A glutamate on a helix of the target, a DUF1330 domain-containing protein from Alphaproteobacteria, is the landmark of this site: the starting binder both packs against it and pairs with its charge. That binder is a 94-residue minibinder that meets the target with its second helix.

Target sequence: MTQANELEDAALEEATQAIGEGPVVMVNLIRFRDTPNYAHDFAEVKPDSRSGYYEGYVGGFYAACEEVGVTPQLVYAGQRIHSLLAGPDDNWDDIVVVRYESFADLRAILDSDVYACRAKPHRFAVVADWRFIATRTR

Starting binder: SLEEAKKLAEKYAKKYYKKIEKFKKKLEDKKVSKEEKEKAFGELDYARLRIIGMLRYEAQFFPGPEGEEFLKEIEELRDKVKKEIKELEKKLNS

Here is the predicted structure of the unmutated complex.
């Protein structure tokens, strides 16, 4: 269900208030689809979910960052090897952690036309499930 | 490594300038519709954003003086290709 992973405007507004000003570290827990599910008319189809994410989505995301004029910091990206202690729903494929100078920077990227046209279609096609968690370094 | 990142930057810059030359030929071709020229320009402009964005992202992994010089090189490339794109856009819309 691609709509289940949609960031709603109300949730973004609530997050803006909760996070406040200053740097924020976003934790991404990602579960990929076994097979990409691209929209019929999307031209930049990738053959598998990992290439769709790391080439398609990330490429469009970097392009959106350049358009907006912000440079997020990759803190960590890793693929799960093995879960030593996990519940039944904790079998995430990849963890990606990105630091933004502000949540407003992230909002500007997500609101950009380049993100909507070049990044978001890849995310919907390849991500089966997603957790997007705002944190702050202690 | 920084050496690998610099080689990648040179590779991407070379490829992008080839795309610019291909677009210049398309722009002068009277058999190509304005709609097709506009779509090609959009893809050229997106390729610019994608390449520069990816290179700036890679530069952050090299914070020392050599990494700062690499970032400066990327910013010079960005300014140069942005100027090229602006001039091509003027020709497209003239």
């Amino acid at each position: 269900m691609t709509q289940a992973n949609e960031l709603e405007d109300a949730a973004l507004e609530e997050a803006t208030q909760a996070i406040g000003e200053g740097p924020v570290v976003m934790v991404n827990l990602i579960r990929f689809r076994d097979t990409p599910n691209y929209a019929h008319d999307f031209a930049e189809v990738k053959p598998d979910s990992r290439s769709g994410y790391y080439e398609g989505y990330v490429g469009g995301f970097y392009a959106a960052c350049e358009e907006v004029g912000v440079t997020p910091q990759l803190v960590y990206a890793g693929q799960r090897i093995h879960s030593l202690l996990a519940g039944p729903d904790d079998n995430w494929d990849d963890i990606v952690v990105v630091r933004y100078e502000s949540f407003a920077d992230l909002r500007a990227i997500l609101d950009s036309d380049v993100y909507a046209c070049r990044a978001k279609p890849h995310r919907f096609a390849v991500v089966a499930d997603w957790r997007f968690i705002a944190t702050r370094t202690r | 490594s920084l050496e690998e990142a610099k080689k990648l930057a040179e590779k991407y810059a070379k490829k992008y300038y080839k795309k610019i030359e291909k677009f210049k030929k398309k722009l002068e071709d009277k058999k190509v519709s304005k709609e097709e020229k506009e779509k090609a320009f959009g893809e050229l402009d997106y390729a610019r954003l994608r390449i520069i964005g990816m290179l700036r992202y890679e530069a952050q992994f090299f914070p020392g003086p050599e990494g700062e010089e690499f970032l400066k090189e990327i910013e010079e490339l960005r300014d140069k290709v942005k100027k090229e794109i602006k001039e091509l856009e003027k020709k497209l819309n003239s």

Every verdict on binding here comes from a computed assessment of a modelled structure, and nothing is measured. Each mutant is made from the working design, the best so far, and compared with it.

## Leucine 49 to arginine

Problem: The binder's Leu49 rests against target Ala63, Glu66 and Glu67. Should we consider arginine here a downgrade?

Solution: Yes, a predicted downgrade, so leucine stays. Arginine touches the same residues, but binder Ile52 loses contact with target Glu66. Despite its acidic neighbours, this spot seems to prefer a nonpolar side chain.

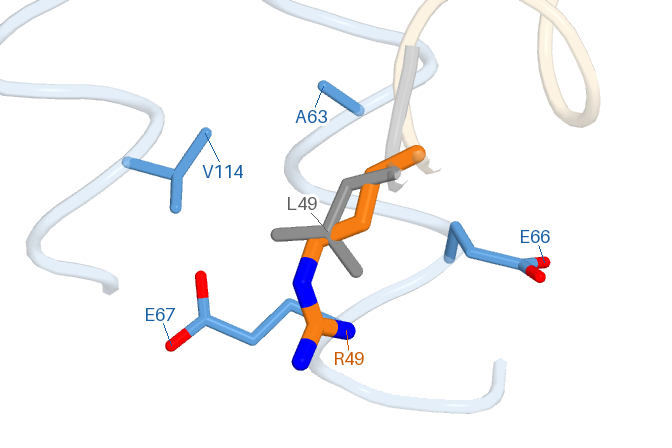
Leucine 49 to arginine, with the old side chain gray, the new one orange, and target Ala63, Glu66 and Glu67 blue. The close-ups each come from a single predicted structure, whose polar contacts are dashed; some don't hold up in repeat predictions, and the text doesn't count them.

## Tyrosine 46 to isoleucine

Problem: The binder's Tyr46 lies against target Ala63, Val114 and Arg118. Would an isoleucine mutant bind more weakly or more strongly?

Solution: Far more weakly, by prediction. The model finds no convincing placement for the binder. A short, branched side chain probably cannot cover the surface that the ring spans.

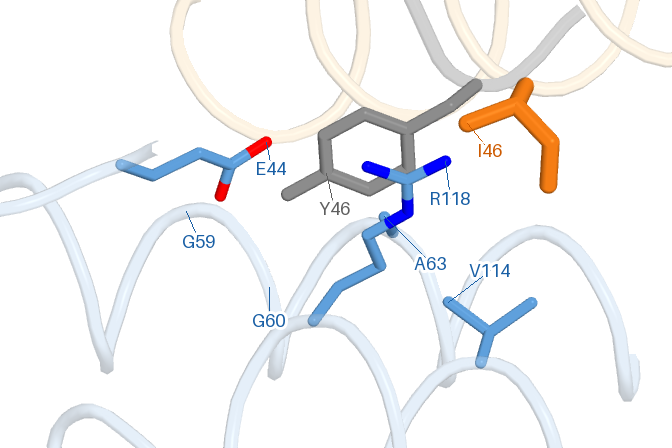
Tyrosine 46 to isoleucine, near target Ala63, Val114 and Arg118.

## Tyrosine 46 to arginine

Problem: Arginine has more reach toward target Ala63, Val114 and Arg118. How does it compare with the binder's Tyr46?

Solution: It is predicted to underperform badly, again without a reliable bound arrangement. Length apparently cannot replace the ring, and target Arg118 may repel the new charge. Tyrosine stays.

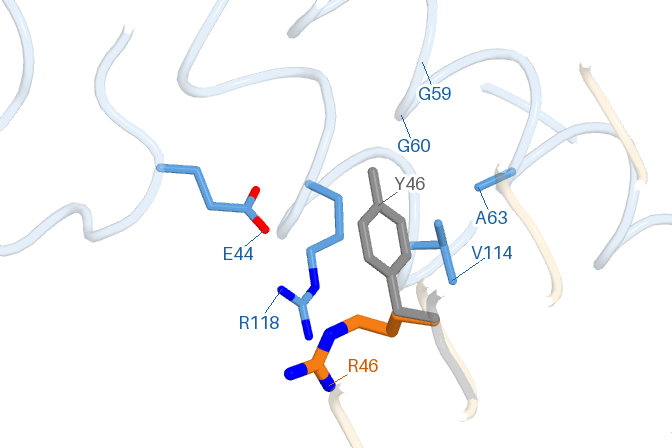
Tyrosine 46 to arginine, laid onto the working design's pose beside target Ala63, Val114 and Arg118.

## Glutamate 84 to methionine

Problem: Glu84, on the binder's third helix, has no steady contact with the target. With methionine there, would the complex be more or less stable?

Solution: More stable in the model, and the mutation is carried forward. Methionine has no steady target contact either, so the contacts do not explain the gain.

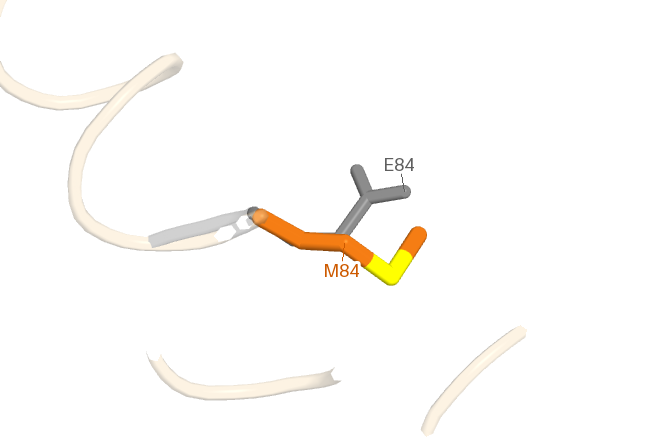
Glutamate 84 to methionine, with no target residue close enough to draw.

## Leucine 49 to methionine, glutamine 60 to threonine

Problem: Binder Leu49 touches target Ala63, Glu66 and Glu67, while binder Gln60 hydrogen-bonds to the backbone of target Leu74. Is this double mutant a downgrade?

Solution: Yes, according to the prediction, and neither mutation is kept. Methionine retains leucine's partners and adds target Val114, while threonine touches target Gln73 without the backbone bond. Binder Arg48 gains a salt bridge to target Glu66, and binder Met54 leaves target Val58. Threonine may be too short, but either mutation could be responsible.

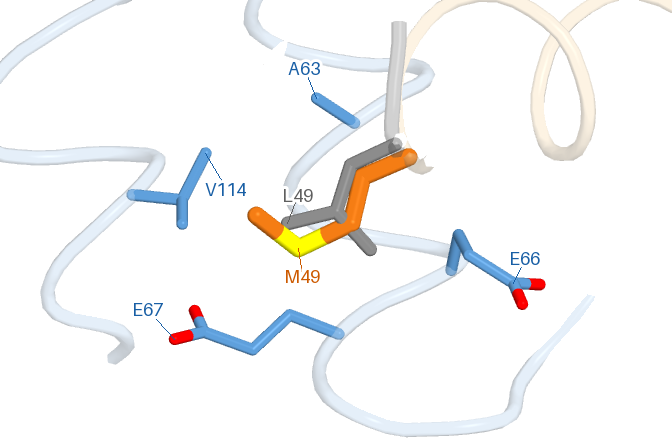
Leucine 49 to methionine, near target Ala63, Glu66, Glu67 and Val114.

## Leucine 49 to valine

Problem: Valine shortens the binder side chain that meets target Ala63, Glu66 and Glu67. Would binding be weaker or stronger?

Solution: Much weaker, the model suggests, and it cannot place the binder with confidence. Valine reaches less far and suits helices less well. Since longer replacements also lose, leucine's particular shape probably matters.

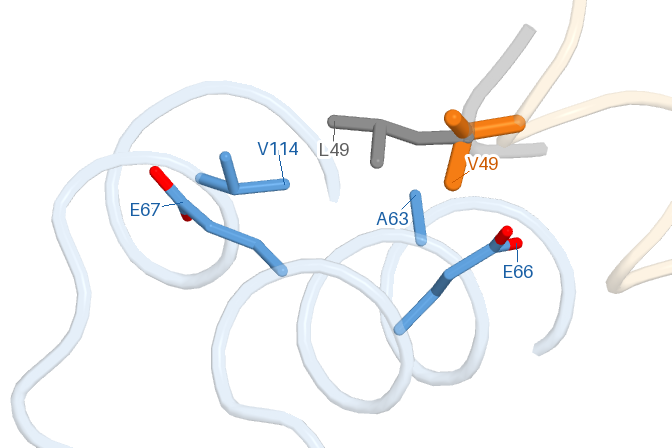
Leucine 49 to valine, beside target Ala63, Glu66 and Glu67.

## Glutamate 43 to methionine

Problem: Binder Glu43 forms a salt bridge with target Arg118 but sits near the like charge of target Glu44. How does neutral methionine compare?

Solution: It is expected to underperform the working design. Methionine only grazes both residues, suggesting that the salt bridge is worth more than the repulsion costs.

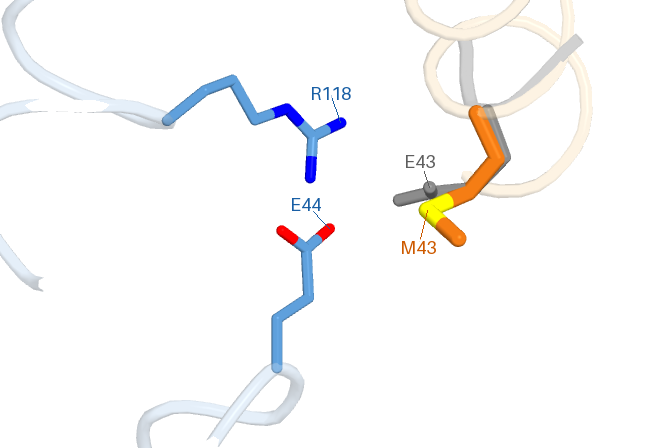
Glutamate 43 to methionine, near target Glu44 and Arg118.

## Tyrosine 46 to leucine, phenylalanine 61 to tyrosine

Problem: Binder Tyr46 covers target Ala63, Val114 and Arg118, and binder Phe61 leans on target Leu74. Would these mutations make the complex more or less stable?

Solution: Far less stable, as computed, so both are dropped. No trustworthy bound structure emerges. The earlier mutants at position 46 point to the missing ring, although this pair cannot separate the two effects.

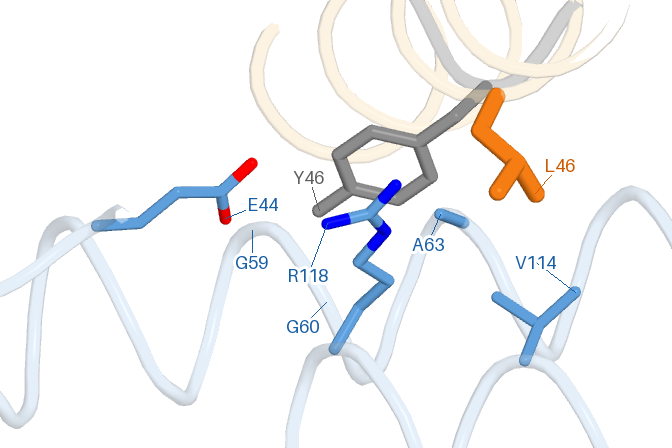
Tyrosine 46 to leucine, near target Ala63, Val114 and Arg118.

## Arginine 50 to tyrosine

Problem: Binder Arg50 hydrogen-bonds to the backbone of target Glu55 and lies over target Gly59. Should tyrosine count as a downgrade?

Solution: No, a predicted upgrade, and it joins the working design. Tyrosine preserves both interactions. Binder Tyr57 trades target Leu74 for Val58, while target Tyr62 gains a hydrogen bond from binder Gln60 and loses its packing with binder Met54. Glycine leaves the backbone exposed, which may suit a flat ring better than a flexible chain.

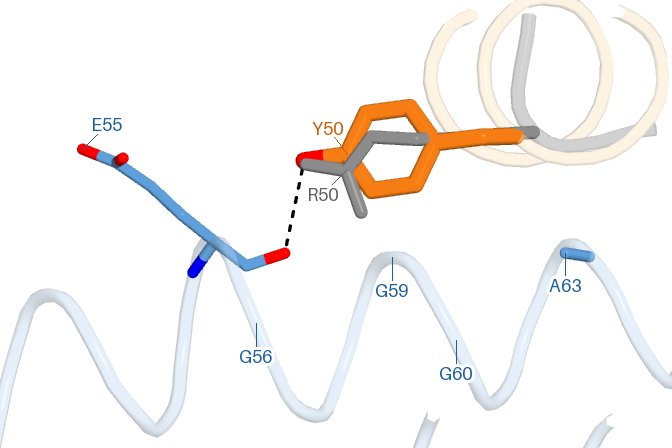
Arginine 50 to tyrosine, beside target Glu55, Gly59 and Gly60.

## Glycine 42 to lysine, isoleucine 85 to glutamine

Problem: Neither Gly42 in the binder's second helix nor Ile85 in its third touches the target consistently. Would the double mutant bind more weakly or more strongly?

Solution: More strongly, by prediction, and both mutations are kept. Neither new residue makes a lasting target contact that would explain this. Replacing glycine may steady the helix, but we cannot credit either mutation alone.

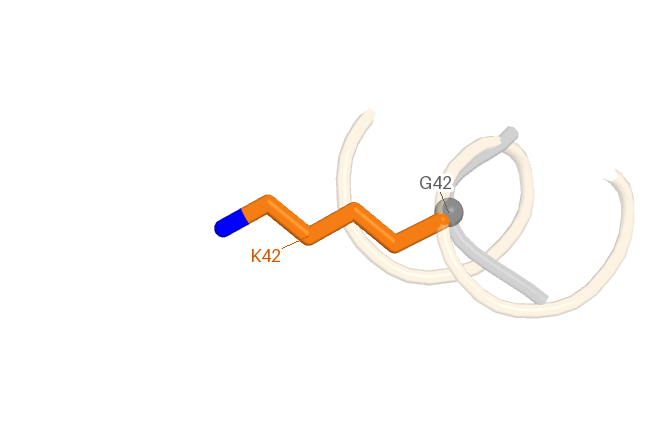
Glycine 42 to lysine, with no target residue near enough to show.

## Tyrosine 57 to phenylalanine

Problem: The binder's Tyr57 sits against target Val58 and Tyr62. How does the design fare without this hydroxyl?

Solution: It falls short of the working design in the model. Phenylalanine keeps target Tyr62 but loses Val58, and binder Gln60 loses its bond to Tyr62. The hydroxyl may help position this cluster.

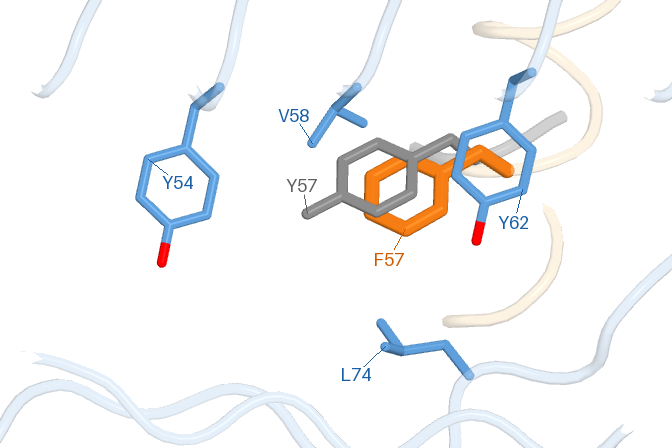
Tyrosine 57 to phenylalanine, near target Val58, Tyr62 and Leu74.

## Glycine 53 to tryptophan

Problem: Binder Gly53 just brushes target Tyr62 and Ala63. With tryptophan there, would the complex be more or less stable?

Solution: Much less stable, the prediction says, with no dependable docking. The helices probably approach too closely here to admit a bulky ring.

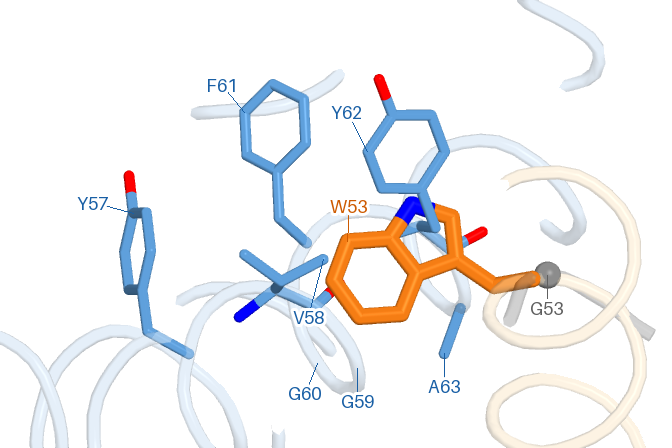
Glycine 53 to tryptophan, laid onto the working design's pose near target Gly59, Tyr62 and Ala63.

## Tyrosine 50 to phenylalanine

Problem: Binder Tyr50 covers target Gly59 and bonds to the backbone of target Glu55. Is phenylalanine a downgrade?

Solution: Yes, a large predicted downgrade. The ring still covers the glycine, but the hydrogen bond is gone. Only the hydroxyl differs, so that bond appears to be a major anchor.

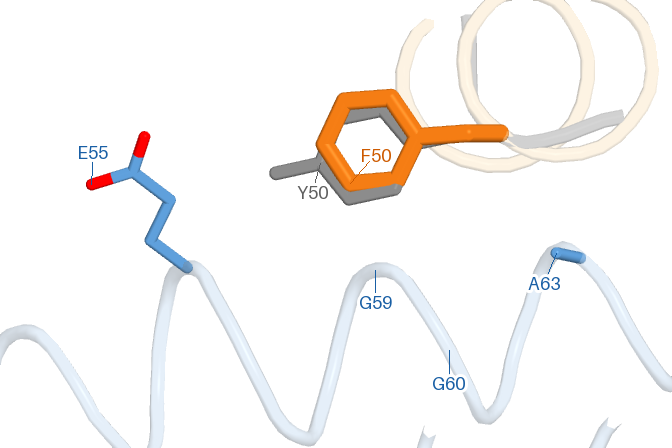
Tyrosine 50 to phenylalanine, beside target Glu55 and Gly59.

## Tyrosine 50 to asparagine

Problem: Asparagine offers a small polar group where binder Tyr50 meets target Glu55 and Gly59. Would binding be weaker or stronger?

Solution: Far weaker, as modelled, so tyrosine stays. Asparagine bonds to the backbone of target Gly59 instead of Glu55, and binder Gln60 loses its bond to target Tyr62. The position seems to need both reach and a hydrogen-bonding tip, which arginine and tyrosine share.

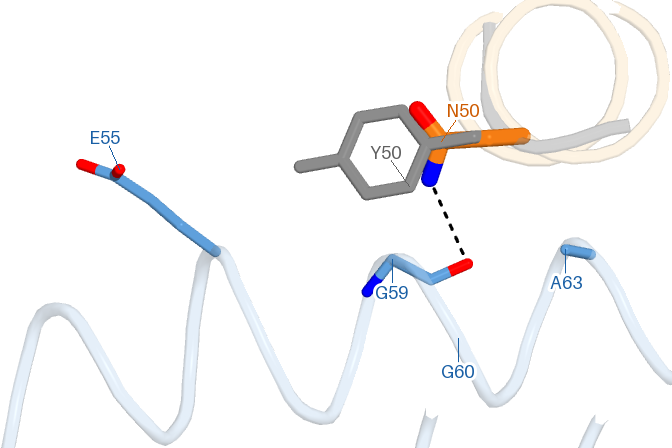
Tyrosine 50 to asparagine, beside target Glu55 and Gly59.

## Phenylalanine 61 to leucine, arginine 78 to leucine

Problem: Binder Phe61 contacts target Leu74, while Arg78, from the binder's third helix, lies against target Glu66 in a salt bridge. How do two leucines compare?

Solution: They are predicted to underperform, and neither is kept. Binder Leu61 scarcely reaches target Leu74 and Leu78 has no steady partner, although binder Gln60 gains a backbone bond to target Pro72. Lost packing, lost charge pairing or both could account for the decline.

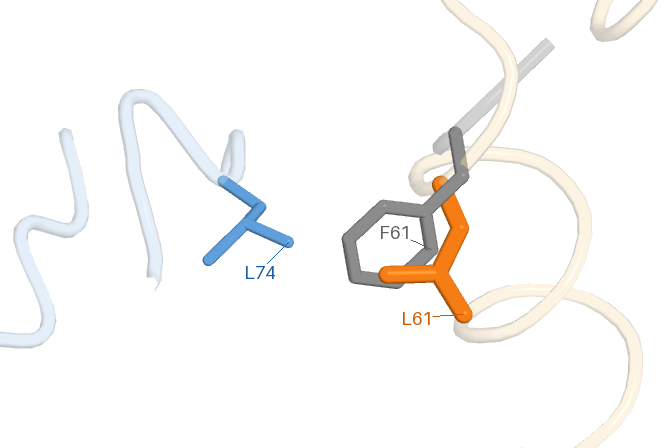
Phenylalanine 61 to leucine, next to target Leu74.

## Arginine 48 to glutamate

Problem: Binder Arg48 makes only glancing contact with target Glu66. Would reversing its charge leave the complex more or less stable?

Solution: Far less stable, by computation. Glutamate finds no steady partner. Target Glu66 loses packing with binder Arg78 and gains it with Arg56, and binder Gln60 loses its bond to target Tyr62. Charges act at a distance, so repulsion from this acidic patch is a likely cause.

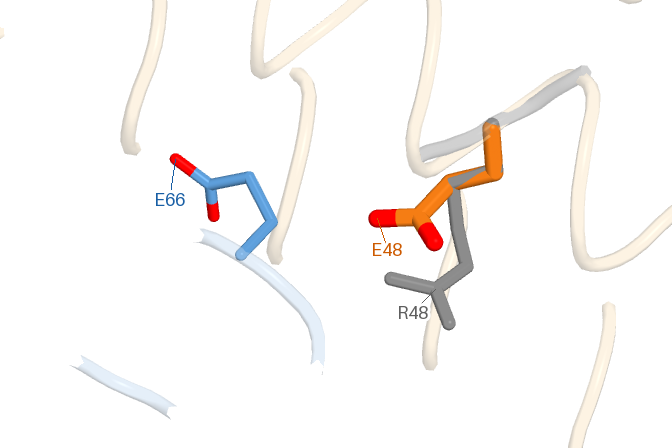
Arginine 48 to glutamate, near target Glu66.

## Methionine 54 to valine

Problem: The binder's Met54 now rests on target Val58 and Gly59. Should we call valine a downgrade?

Solution: Yes, the model marks it down. Valine only skims target Gly59 and Tyr62. Binder Gln60 loses its bond to target Tyr62 and its packing against target Leu74, which binder Tyr57 picks up. Methionine's length probably fills space that valine cannot.

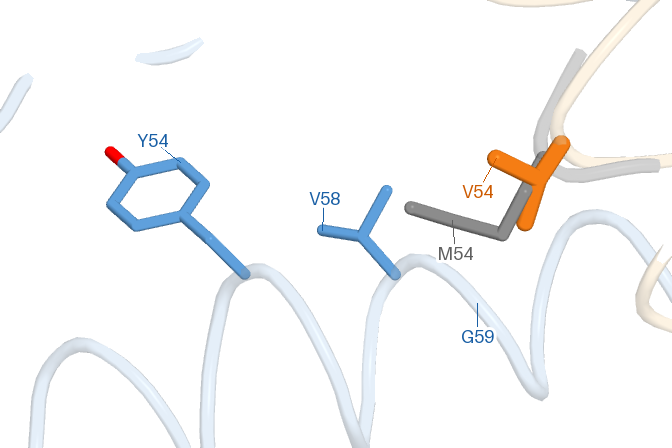
Methionine 54 to valine, near target Tyr54, Val58 and Gly59.

## Arginine 48 to tyrosine

Problem: Return to binder Arg48, at the fringe of target Glu66. Would a tyrosine mutant bind more weakly or more strongly?

Solution: More weakly, by prediction, so arginine stays. Yet tyrosine hydrogen-bonds to target Glu66, and binder Tyr46 gains contact with target Gly60. Charge seems to matter more here: positive does best, neutral worse and negative far worse.

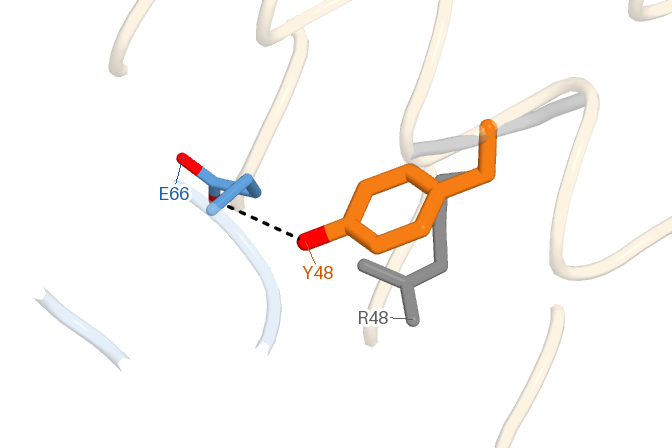
Arginine 48 to tyrosine, near target Glu66.

## Arginine 56 to glutamate

Problem: Binder Arg56 forms a salt bridge with target Glu66. How does a glutamate mutant compare with the working design?

Solution: It is expected to underperform by a wide margin, and the model settles on no credible complex. The reversal presumably turns attraction into repulsion.

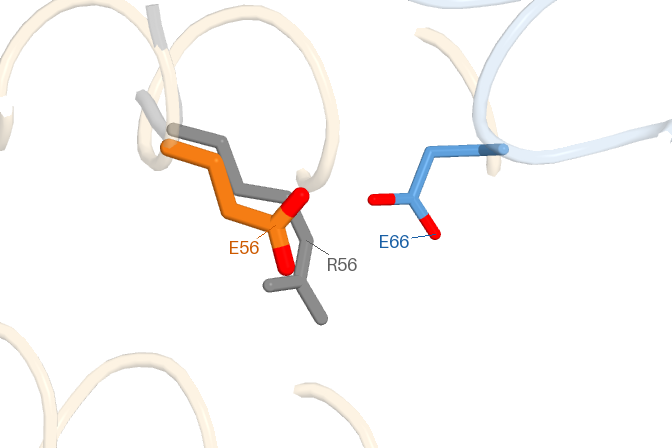
Arginine 56 to glutamate, beside target Glu66.

## What this target wants

The best design carries glycine 42 to lysine, arginine 50 to tyrosine, glutamate 84 to methionine and isoleucine 85 to glutamine. It is predicted to be far better than the start, with a confidently modelled interface.

Final binder: SLEEAKKLAEKYAKKYYKKIEKFKKKLEDKKVSKEEKEKAFKELDYARLYIIGMLRYEAQFFPGPEGEEFLKEIEELRDKVKKMQKELEKKLNS

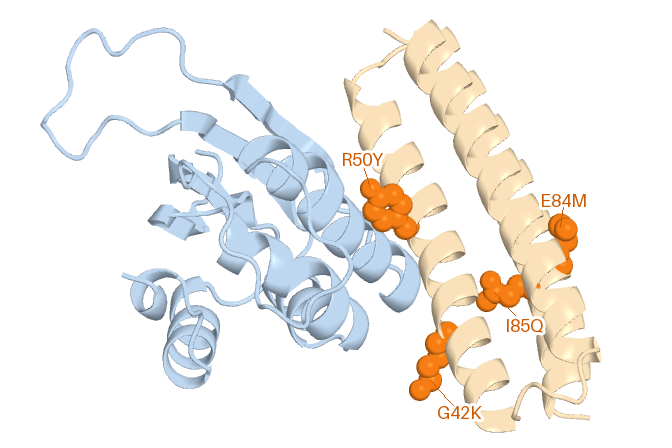
The final complex, with the target pale blue, the binder pale orange and the side chains that differ from the start as orange spheres.

The predictions favor a binder helix anchored by two tyrosines. Tyr46 spreads its ring over target Ala63, Val114 and Arg118, while Tyr50 covers target Gly59 and bonds to the Glu55 backbone. They also favor positive charge around target Glu66, from binder Arg48, Arg56 and possibly Arg78, and an acidic binder Glu43 opposite target Arg118.

For packing, the preferred binder residues are Leu49, a long Met54 and Tyr57 with its hydroxyl. Binder Gln60 and Phe61 meet target Leu74, though their value is less certain because they change only in double mutants. Positions without steady target contact can bring predicted gains too.

The predictions argue against bulk at binder position 53, acids at 48 or 56, short branched side chains at 46, 49 or 54, and anything at 50 that gives up the bond to target Glu55.